The target was an RHS repeat protein from Flavobacteriaceae.

Target sequence: MGYDYSQPIAKIENATYAQVMTALGKTNTETLSYLQSYTESQIQTEIQKIRSAISTAQVTTITYIPLVGVSTMTDPRGEKITYHYDNFNRLEFVKDTQGNILKENKYNYKN

Starting minibinder sequence: DNRAIIYLFLFLEDGISELSVYSQDGDTFIKRTAINGKPLPPEFISKEEFDKAEREFERLLKEAQ

Predicted structure:
């Protein structure tokens, strides 16, 4: 183990592991390692298969900007929150699907 | 009572490629790990280890809200 759980990509409720693997077109002995090379949009499309195949499942999806941080979070209803970073890779805005600012950080650039 | 929950994690360092921790009944907790794309046998883990993964995921959700 020796792992700190630092990069989650999905939470799936009301579904078994076998149901999820079937939704992804995988046998229960295959891995999800193929996702390592996926772009953010490819991750979204792949996880959407779970939402589509298992209508009762509650799925939350997280995608990342490499070396920066969280890029998007998509809730069980499919509503996406986006994370926006300044030129120093610090979180500046969090926005809802409509572009409304949910959270804003202001940084002092003096001196 | 009837809580099936799965947490999925992806990694890019030190050969670990993906990790899943899940419970299908709330009483048995399983971890599946792949190293360099090759699966290890599934492991039973403690509720405490499962709760650690859950706390890390939920921390991210709170920061977004």
């Amino acid at each position: 183990m020796g792992y700190d759980y630092s990069q989650p990509i999905a939470k799936i409720e009301n579904a078994t592991y076998a149901q999820v693997m079937t939704a992804l077109g995988k046998t229960n002995t295959e891995t999800l390692s193929y996702l390592q090379s996926y772009t953010e949009s490819q991750i979204q499309t792949e996880i959407q298969k779970i939402r589509s195949a298992i209508s009762t499942a509650q799925v939350t999806t997280i995608t990342y900007i490499p070396l920066v941080g969280v890029s998007t979070m998509t809730d069980p209803r499919g509503e996406k929150i986006t994370y926006h970073y300044d030129n120093f890779n610090r979180l500046e805005f969090v926005k809802d699907t409509q572009g409304n600012i949910l959270k804003e950080n202001k940084y002092n650039y003096k001196n | 009572d009837n809580r099936a929950i799965i947490y999925l994690f992806l990694f890019l360092e030190d050969g670990i490629s993906e990790l899943s921790v899940y419970s299908q009944d709330g009483d048995t907790f399983i971890k599946r790990t792949a190293i360099n794309g090759k699966p290890l046998p599934p492991e039973f883990i403690s509720k405490e280890e499962f709760d650690k993964a859950e706390r890390e995921f939920e921390r991210l959700l709170k920061e977004a809200q």

All structures and changes in binding described here were predicted by computation, and none was confirmed by measurement.

## Candidate 1

The first candidate carried the binder substitutions L10->T/R32->M/F57->L. L10, in strand 1, had paired its backbone with target Q7 and packed against target I9 and L35. R32, in strand 3, had rested on target Y17, and the helix residue F57 had covered target P8, A10, K11, T60 and I62.

Together they were predicted to weaken the interaction, so the starting design remained the baseline, the best design so far. The binder shifted, T10 lost the backbone pairing, and L57 reached only target P8 and K11. Smaller side chains probably covered less nonpolar surface, though no substitution was isolated.

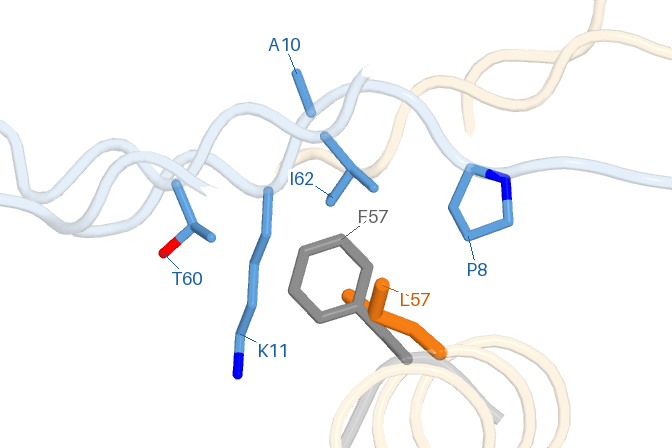
F57->L beside target P8, A10, K11, T60 and I62, with the old side chain gray, the new one orange and target residues blue. These views use one predicted model apiece and draw its polar contacts as dashes; the text counts only contacts that most of the models share.

## Candidate 2

F11->A removed a strand 1 ring that had only grazed target Q7 and Q36.

Placed in the baseline, it shifted predicted binding favorably and was carried forward. A11 made a backbone hydrogen bond to target Q36, and binder L10 also gained contact there. Removing an underused ring may have let the strand settle closer.

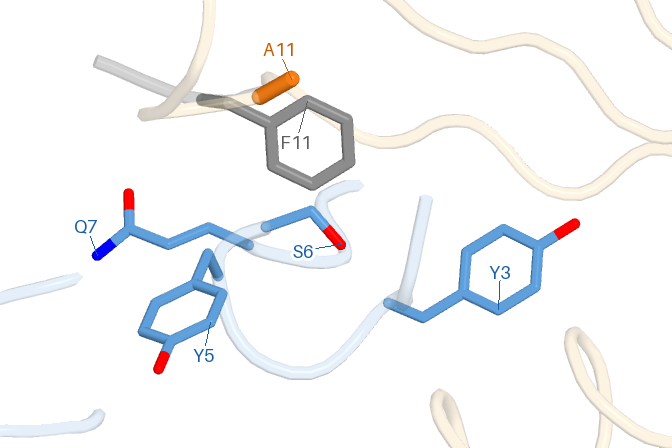
F11->A near target Y3, Y5, S6 and Q7.

## Candidate 3

In L10->V/E56->D/F57->G, binder L10 had touched target Q7, I9, L35 and Q36. E56 had lain against target Y3, near the like charge of target D4, and F57 had covered the patch around target P8.

With these substitutions, predicted affinity was far lower. V10 kept its packing but lost the backbone bond to target Q7, D56 met target Y5, and G57 made almost no contact. Glycine both removes the ring and tends to destabilize helices, making it a plausible contributor.

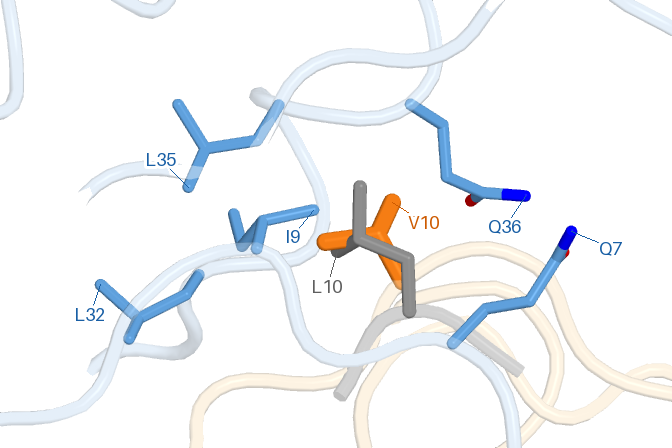
L10->V among target Q7, I9, L32, L35 and Q36.

## Candidate 4

P39->V altered a binder loop residue resting on target T31.

The variant was likely to bind about as well as the baseline and was not kept. Valine made the same contact, suggesting that proline's rigidity was unnecessary.

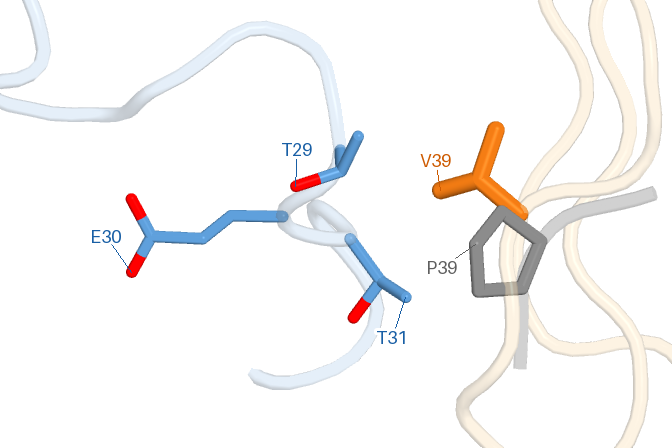
P39->V beside target T29, E30 and T31.

## Candidate 5

The substitutions A4->K/L10->M/A11->F all fell in binder strand 1. A4 had paired with target N14, L10 had packed against target I9, L35 and Q36, and A11 had hydrogen-bonded to target Q36.

The modelled hold on the target tightened, and this became the baseline. In a shifted pose, K4 kept its backbone bond and extended along target A15 and T16, while M10 retained leucine's contacts. The restored F11 now packed against target Y5 and S6, so the ring's value apparently depended on its surroundings. Credit could not be divided among the three.

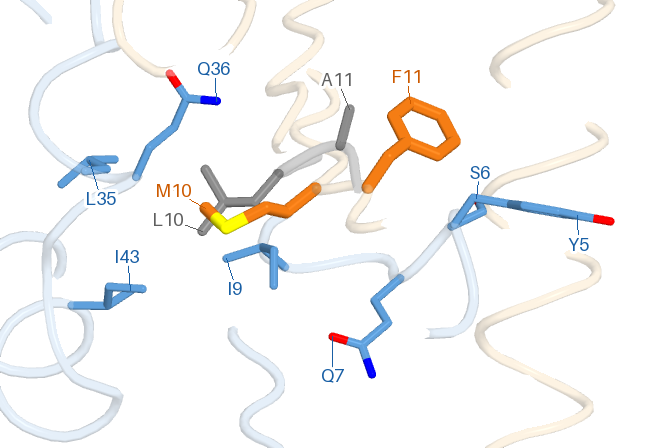
L10->M/A11->F among target Y5, S6, Q7, I9, L35 and Q36.

## Candidate 6

K38->E reversed the charge of a binder loop residue that skimmed target Q36.

This left predicted binding essentially as it was, and the baseline stood. E38 was equally peripheral, so neither charge seemed to have a partner.

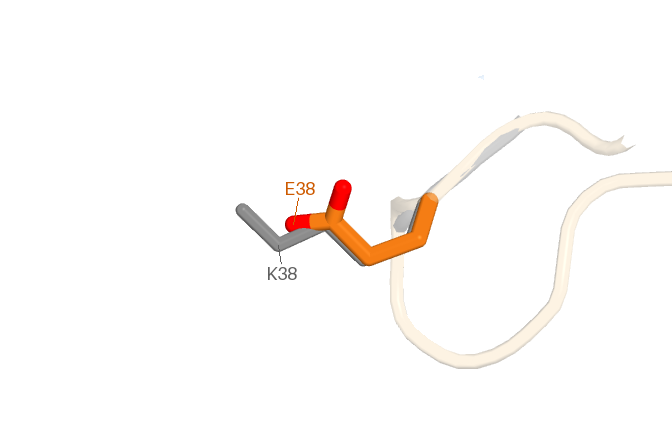
K38->E, with no target residue close enough to draw.

## Candidate 7

Before R32->S/N36->G/L60->D, binder R32 had packed against target Y17, the loop residue N36 had brushed target Q36, and the helix residue L60 had rested on target P8.

The notable point was that the predicted interaction scarcely changed, so none was adopted. S32 largely withdrew, G36 stayed marginal, and D60 still touched target P8. Tolerance of a charge suggested that position 60 was partly exposed to water.

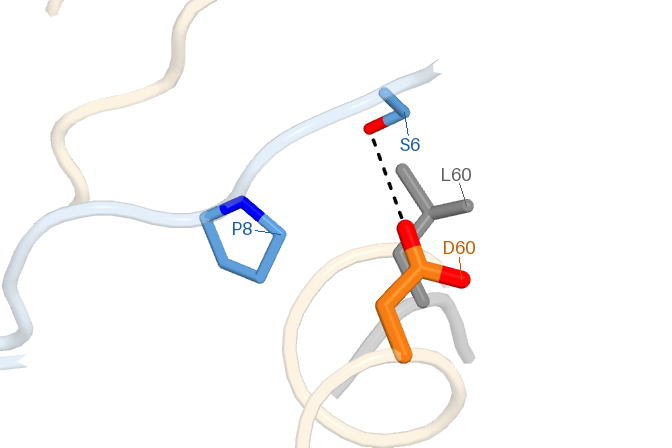
L60->D beside target S6 and P8.

## Candidate 8

R32->Y put a ring where the binder's arginine had lain against target Y17.

In the baseline, it left predicted binding about where it was and was set aside. Y32 met the same partner, with no evident advantage from bringing two aromatic residues together.

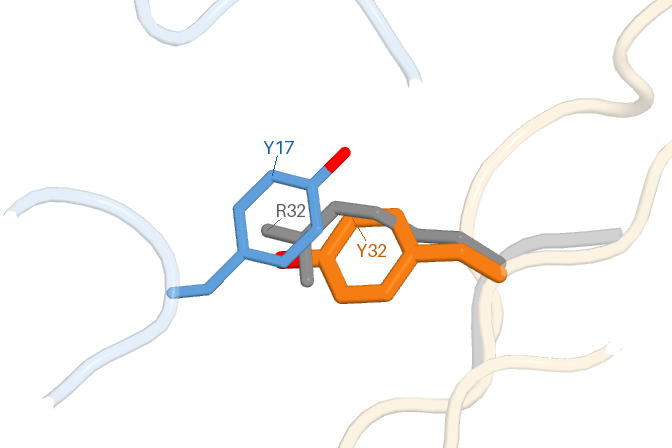
R32->Y beside target Y17.

## Candidate 9

L8->F enlarged a central strand 1 residue that had paired with target I9 and A10 and packed against both and target L32.

With it in place, expected affinity was about the same, and leucine stayed. F8 kept those contacts and added target I12. This nonpolar site apparently had room for a ring without rewarding it.

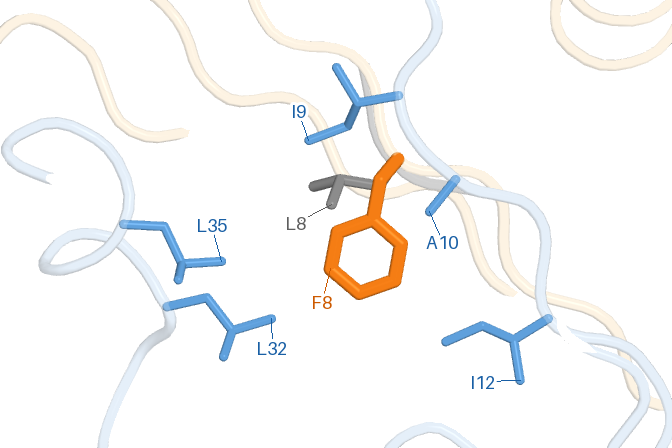
L8->F among target I9, A10, I12, L32 and L35.

## Candidate 10

In Y7->Q/R32->D/F57->L, binder Y7 and F57 had both packed against target K11, with F57 also covering target P8 and A10. R32 had touched target Y17.

The variant was predicted to bind far less avidly than the baseline. Q7 on the binder barely reached the target, D32 had no stable contact, and L57 lost target A10. Aromatic rings pack well along lysine's hydrocarbon stem, so removing two around target K11 may have been costly, although the aspartate could also have contributed.

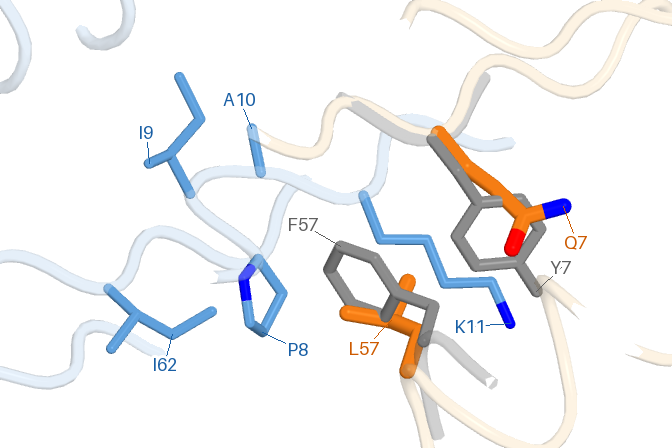
F57->L/Y7->Q near target P8, I9, A10, K11 and I62.

## Candidate 11

L60->I exchanged isomers where the binder helix met target P8.

The computed hold was neither clearly tighter nor looser, and the baseline remained. I60 kept the contact, as aspartate had, again suggesting an undemanding position.

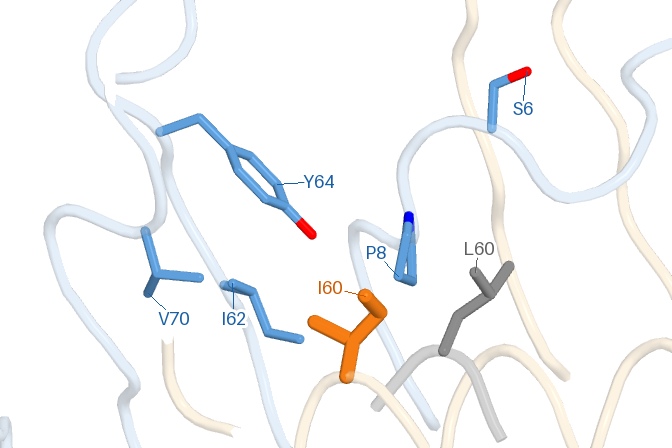
L60->I near target S6, P8, I62, Y64 and V70.

## Candidate 12

Before I5->F/M10->T/S23->V, binder I5 had touched target K11 and E13, and M10 had packed against target I9, L35 and Q36. S23, in strand 2, had grazed target Y17.

The set left predicted binding much as it was and was not retained. F5 kept only target E13 and T10 packed only against target I9, while V23 gained packing against target Y17. Unlike in candidates 1 and 3, the backbone bond to target Q7 survived, hinting that it mattered more than side-chain length.

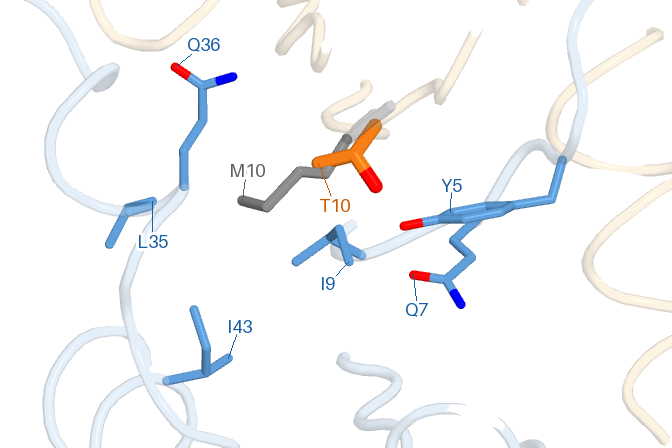
M10->T among target Y5, Q7, I9, L35, Q36 and I43.

## Candidate 13

In I6->W/S17->H/A64->V, binder I6 had paired with target I12 and packed against target T16, Y17 and V20. S17, in strand 2, had hydrogen-bonded to target Q36, and the helix residue A64 had skimmed target V70 and Y83.

The net predicted effect was negligible, leaving the baseline in place. W6 kept the pairing and reached target L32, and V64 packed against target V70, M73 and Y83, but H17 lost the hydrogen bonds. Gains and losses may have cancelled.

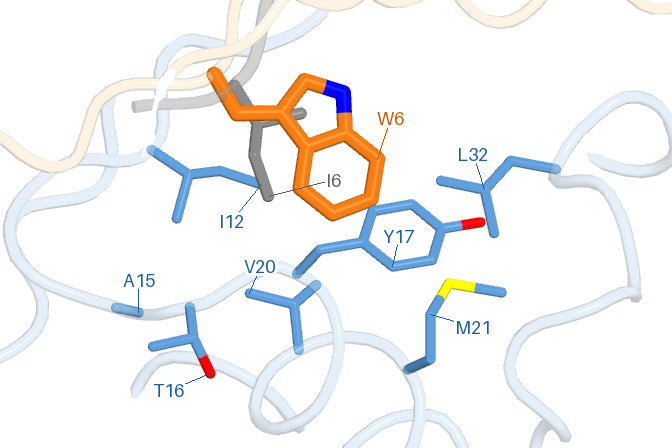
I6->W among target I12, T16, Y17, V20 and L32.

## Candidate 14

E58->D shortened the binder helix residue that had formed a salt bridge with target K11.

Introduced into the baseline, it shifted predicted binding unfavorably and was dropped. D58 made no lasting contact, the pose moved, and binder L19 and V21 lost target L32 and Y17, respectively. Aspartate kept the charge but, one methylene shorter, probably could not reach the lysine.

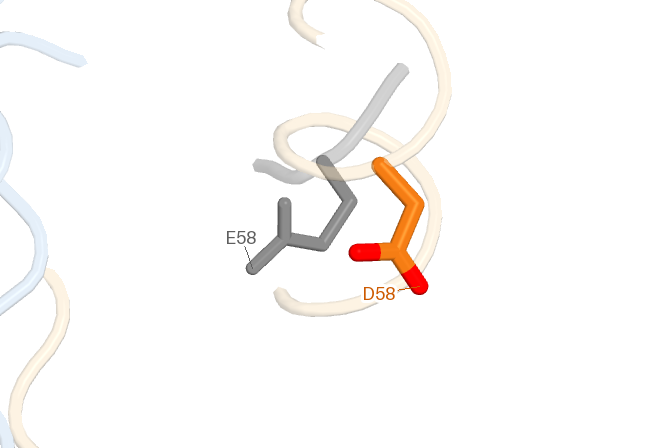
E58->D with the old binder laid onto the new pose and no target residue close enough to draw.

## Candidate 15

Before F11->Y/E13->L/P39->K, binder F11 had packed against target Y5 and S6, E13 had brushed target Y3 and Y5, and P39 had rested on target T31.

Once all three were present, predicted affinity was practically unchanged, and none was kept. Y11 retained target S6, L13 found no partner, and K39 kept target T31 while hydrogen-bonding to the backbone of target T29. These positions appeared permissive.

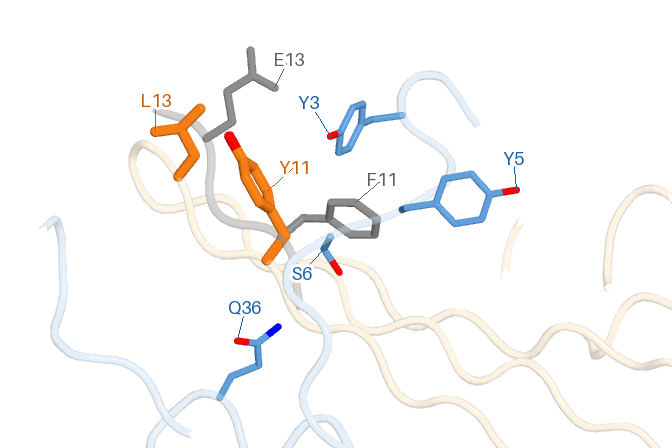
F11->Y/E13->L near target Y3, Y5, S6 and Q36.

## Candidate 16

In E13->S/E18->R/R32->M, binder E13 had grazed target Y3 and Y5, E18 in strand 2 had grazed target Q36, and R32 had touched target Y17.

The variant was expected to bind about as well as the baseline, which stood. S13 made no stable contact, R18 only brushed target D4 and Q36, and M32 kept target Y17. Methionine's acceptability here cast further suspicion on the other substitutions in candidate 1.

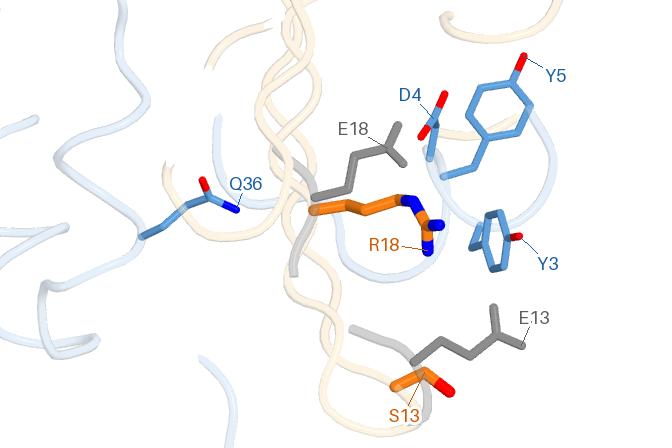
E18->R/E13->S near target Y3, D4, Y5 and Q36.

## Candidate 17

Before L8->Y/L12->I/K38->R, binder L8 had packed against target I9, A10 and L32. L12 had skimmed target Y3 and Y5, and K38 had skimmed target Q36.

The predicted hold loosened, and the set was rejected. Y8 kept leucine's contacts and the other two remained peripheral, but binder strand 2 lost contacts with target Y17, L32 and Q36 while gaining others. Since phenylalanine had been tolerated, tyrosine's hydroxyl may have suited the nonpolar site poorly, though the contacts did not settle the cause.

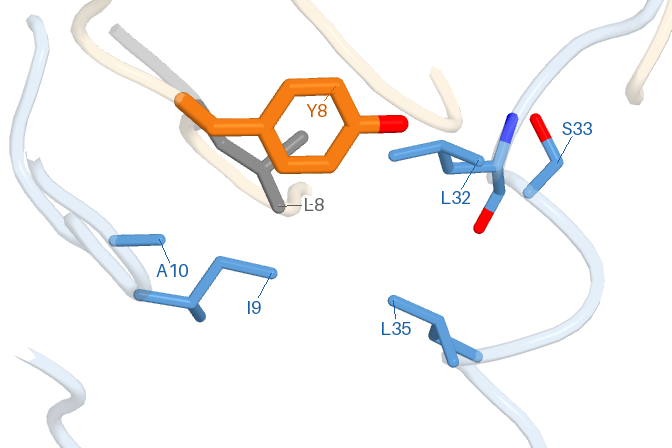
L8->Y among target I9, A10, L32, S33 and L35.

## What the predictions favor

The best design was candidate 5, which differed from the start only by A4->K/L10->M. It was predicted to bind far better, with a confidently modelled interface.

Final sequence: DNRKIIYLFMFLEDGISELSVYSQDGDTFIKRTAINGKPLPPEFISKEEFDKAEREFERLLKEAQ

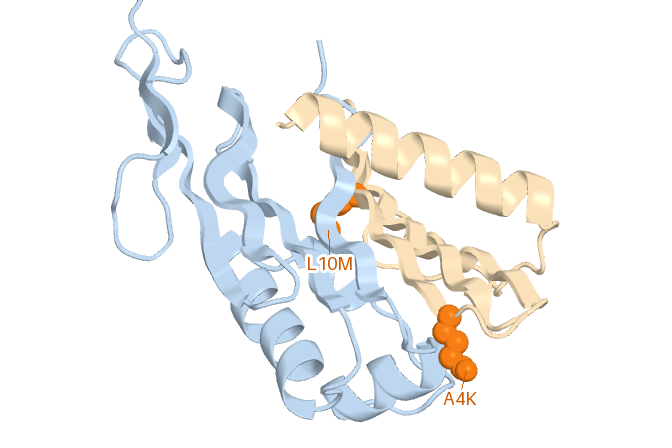
The final complex, with the target pale blue, the binder pale orange and side chains that differ from the start as orange spheres.

The predictions favored a binder strand paired through positions 4, 6, 8 and 10 with the target backbone from Q7 to N14. Position 4 carried a long lysine reaching target A15 and T16. Nonpolar side chains suited position 6, against target Y17 and V20, and positions 8 and 10, around target I9, L32 and L35.

Around target K11, they favored aromatic rings at binder positions 7 and 57 and, on the clearest single-substitution evidence, glutamate at 58. Binder positions 13, 38, 39 and 60 tolerated varied chemistry, as did 32 in most candidates.

The predictions argued against shortening E58 and, less certainly because other substitutions came along, against shrinking F57, replacing Y7 with glutamine, putting tyrosine at position 8 or losing the backbone bond at position 10.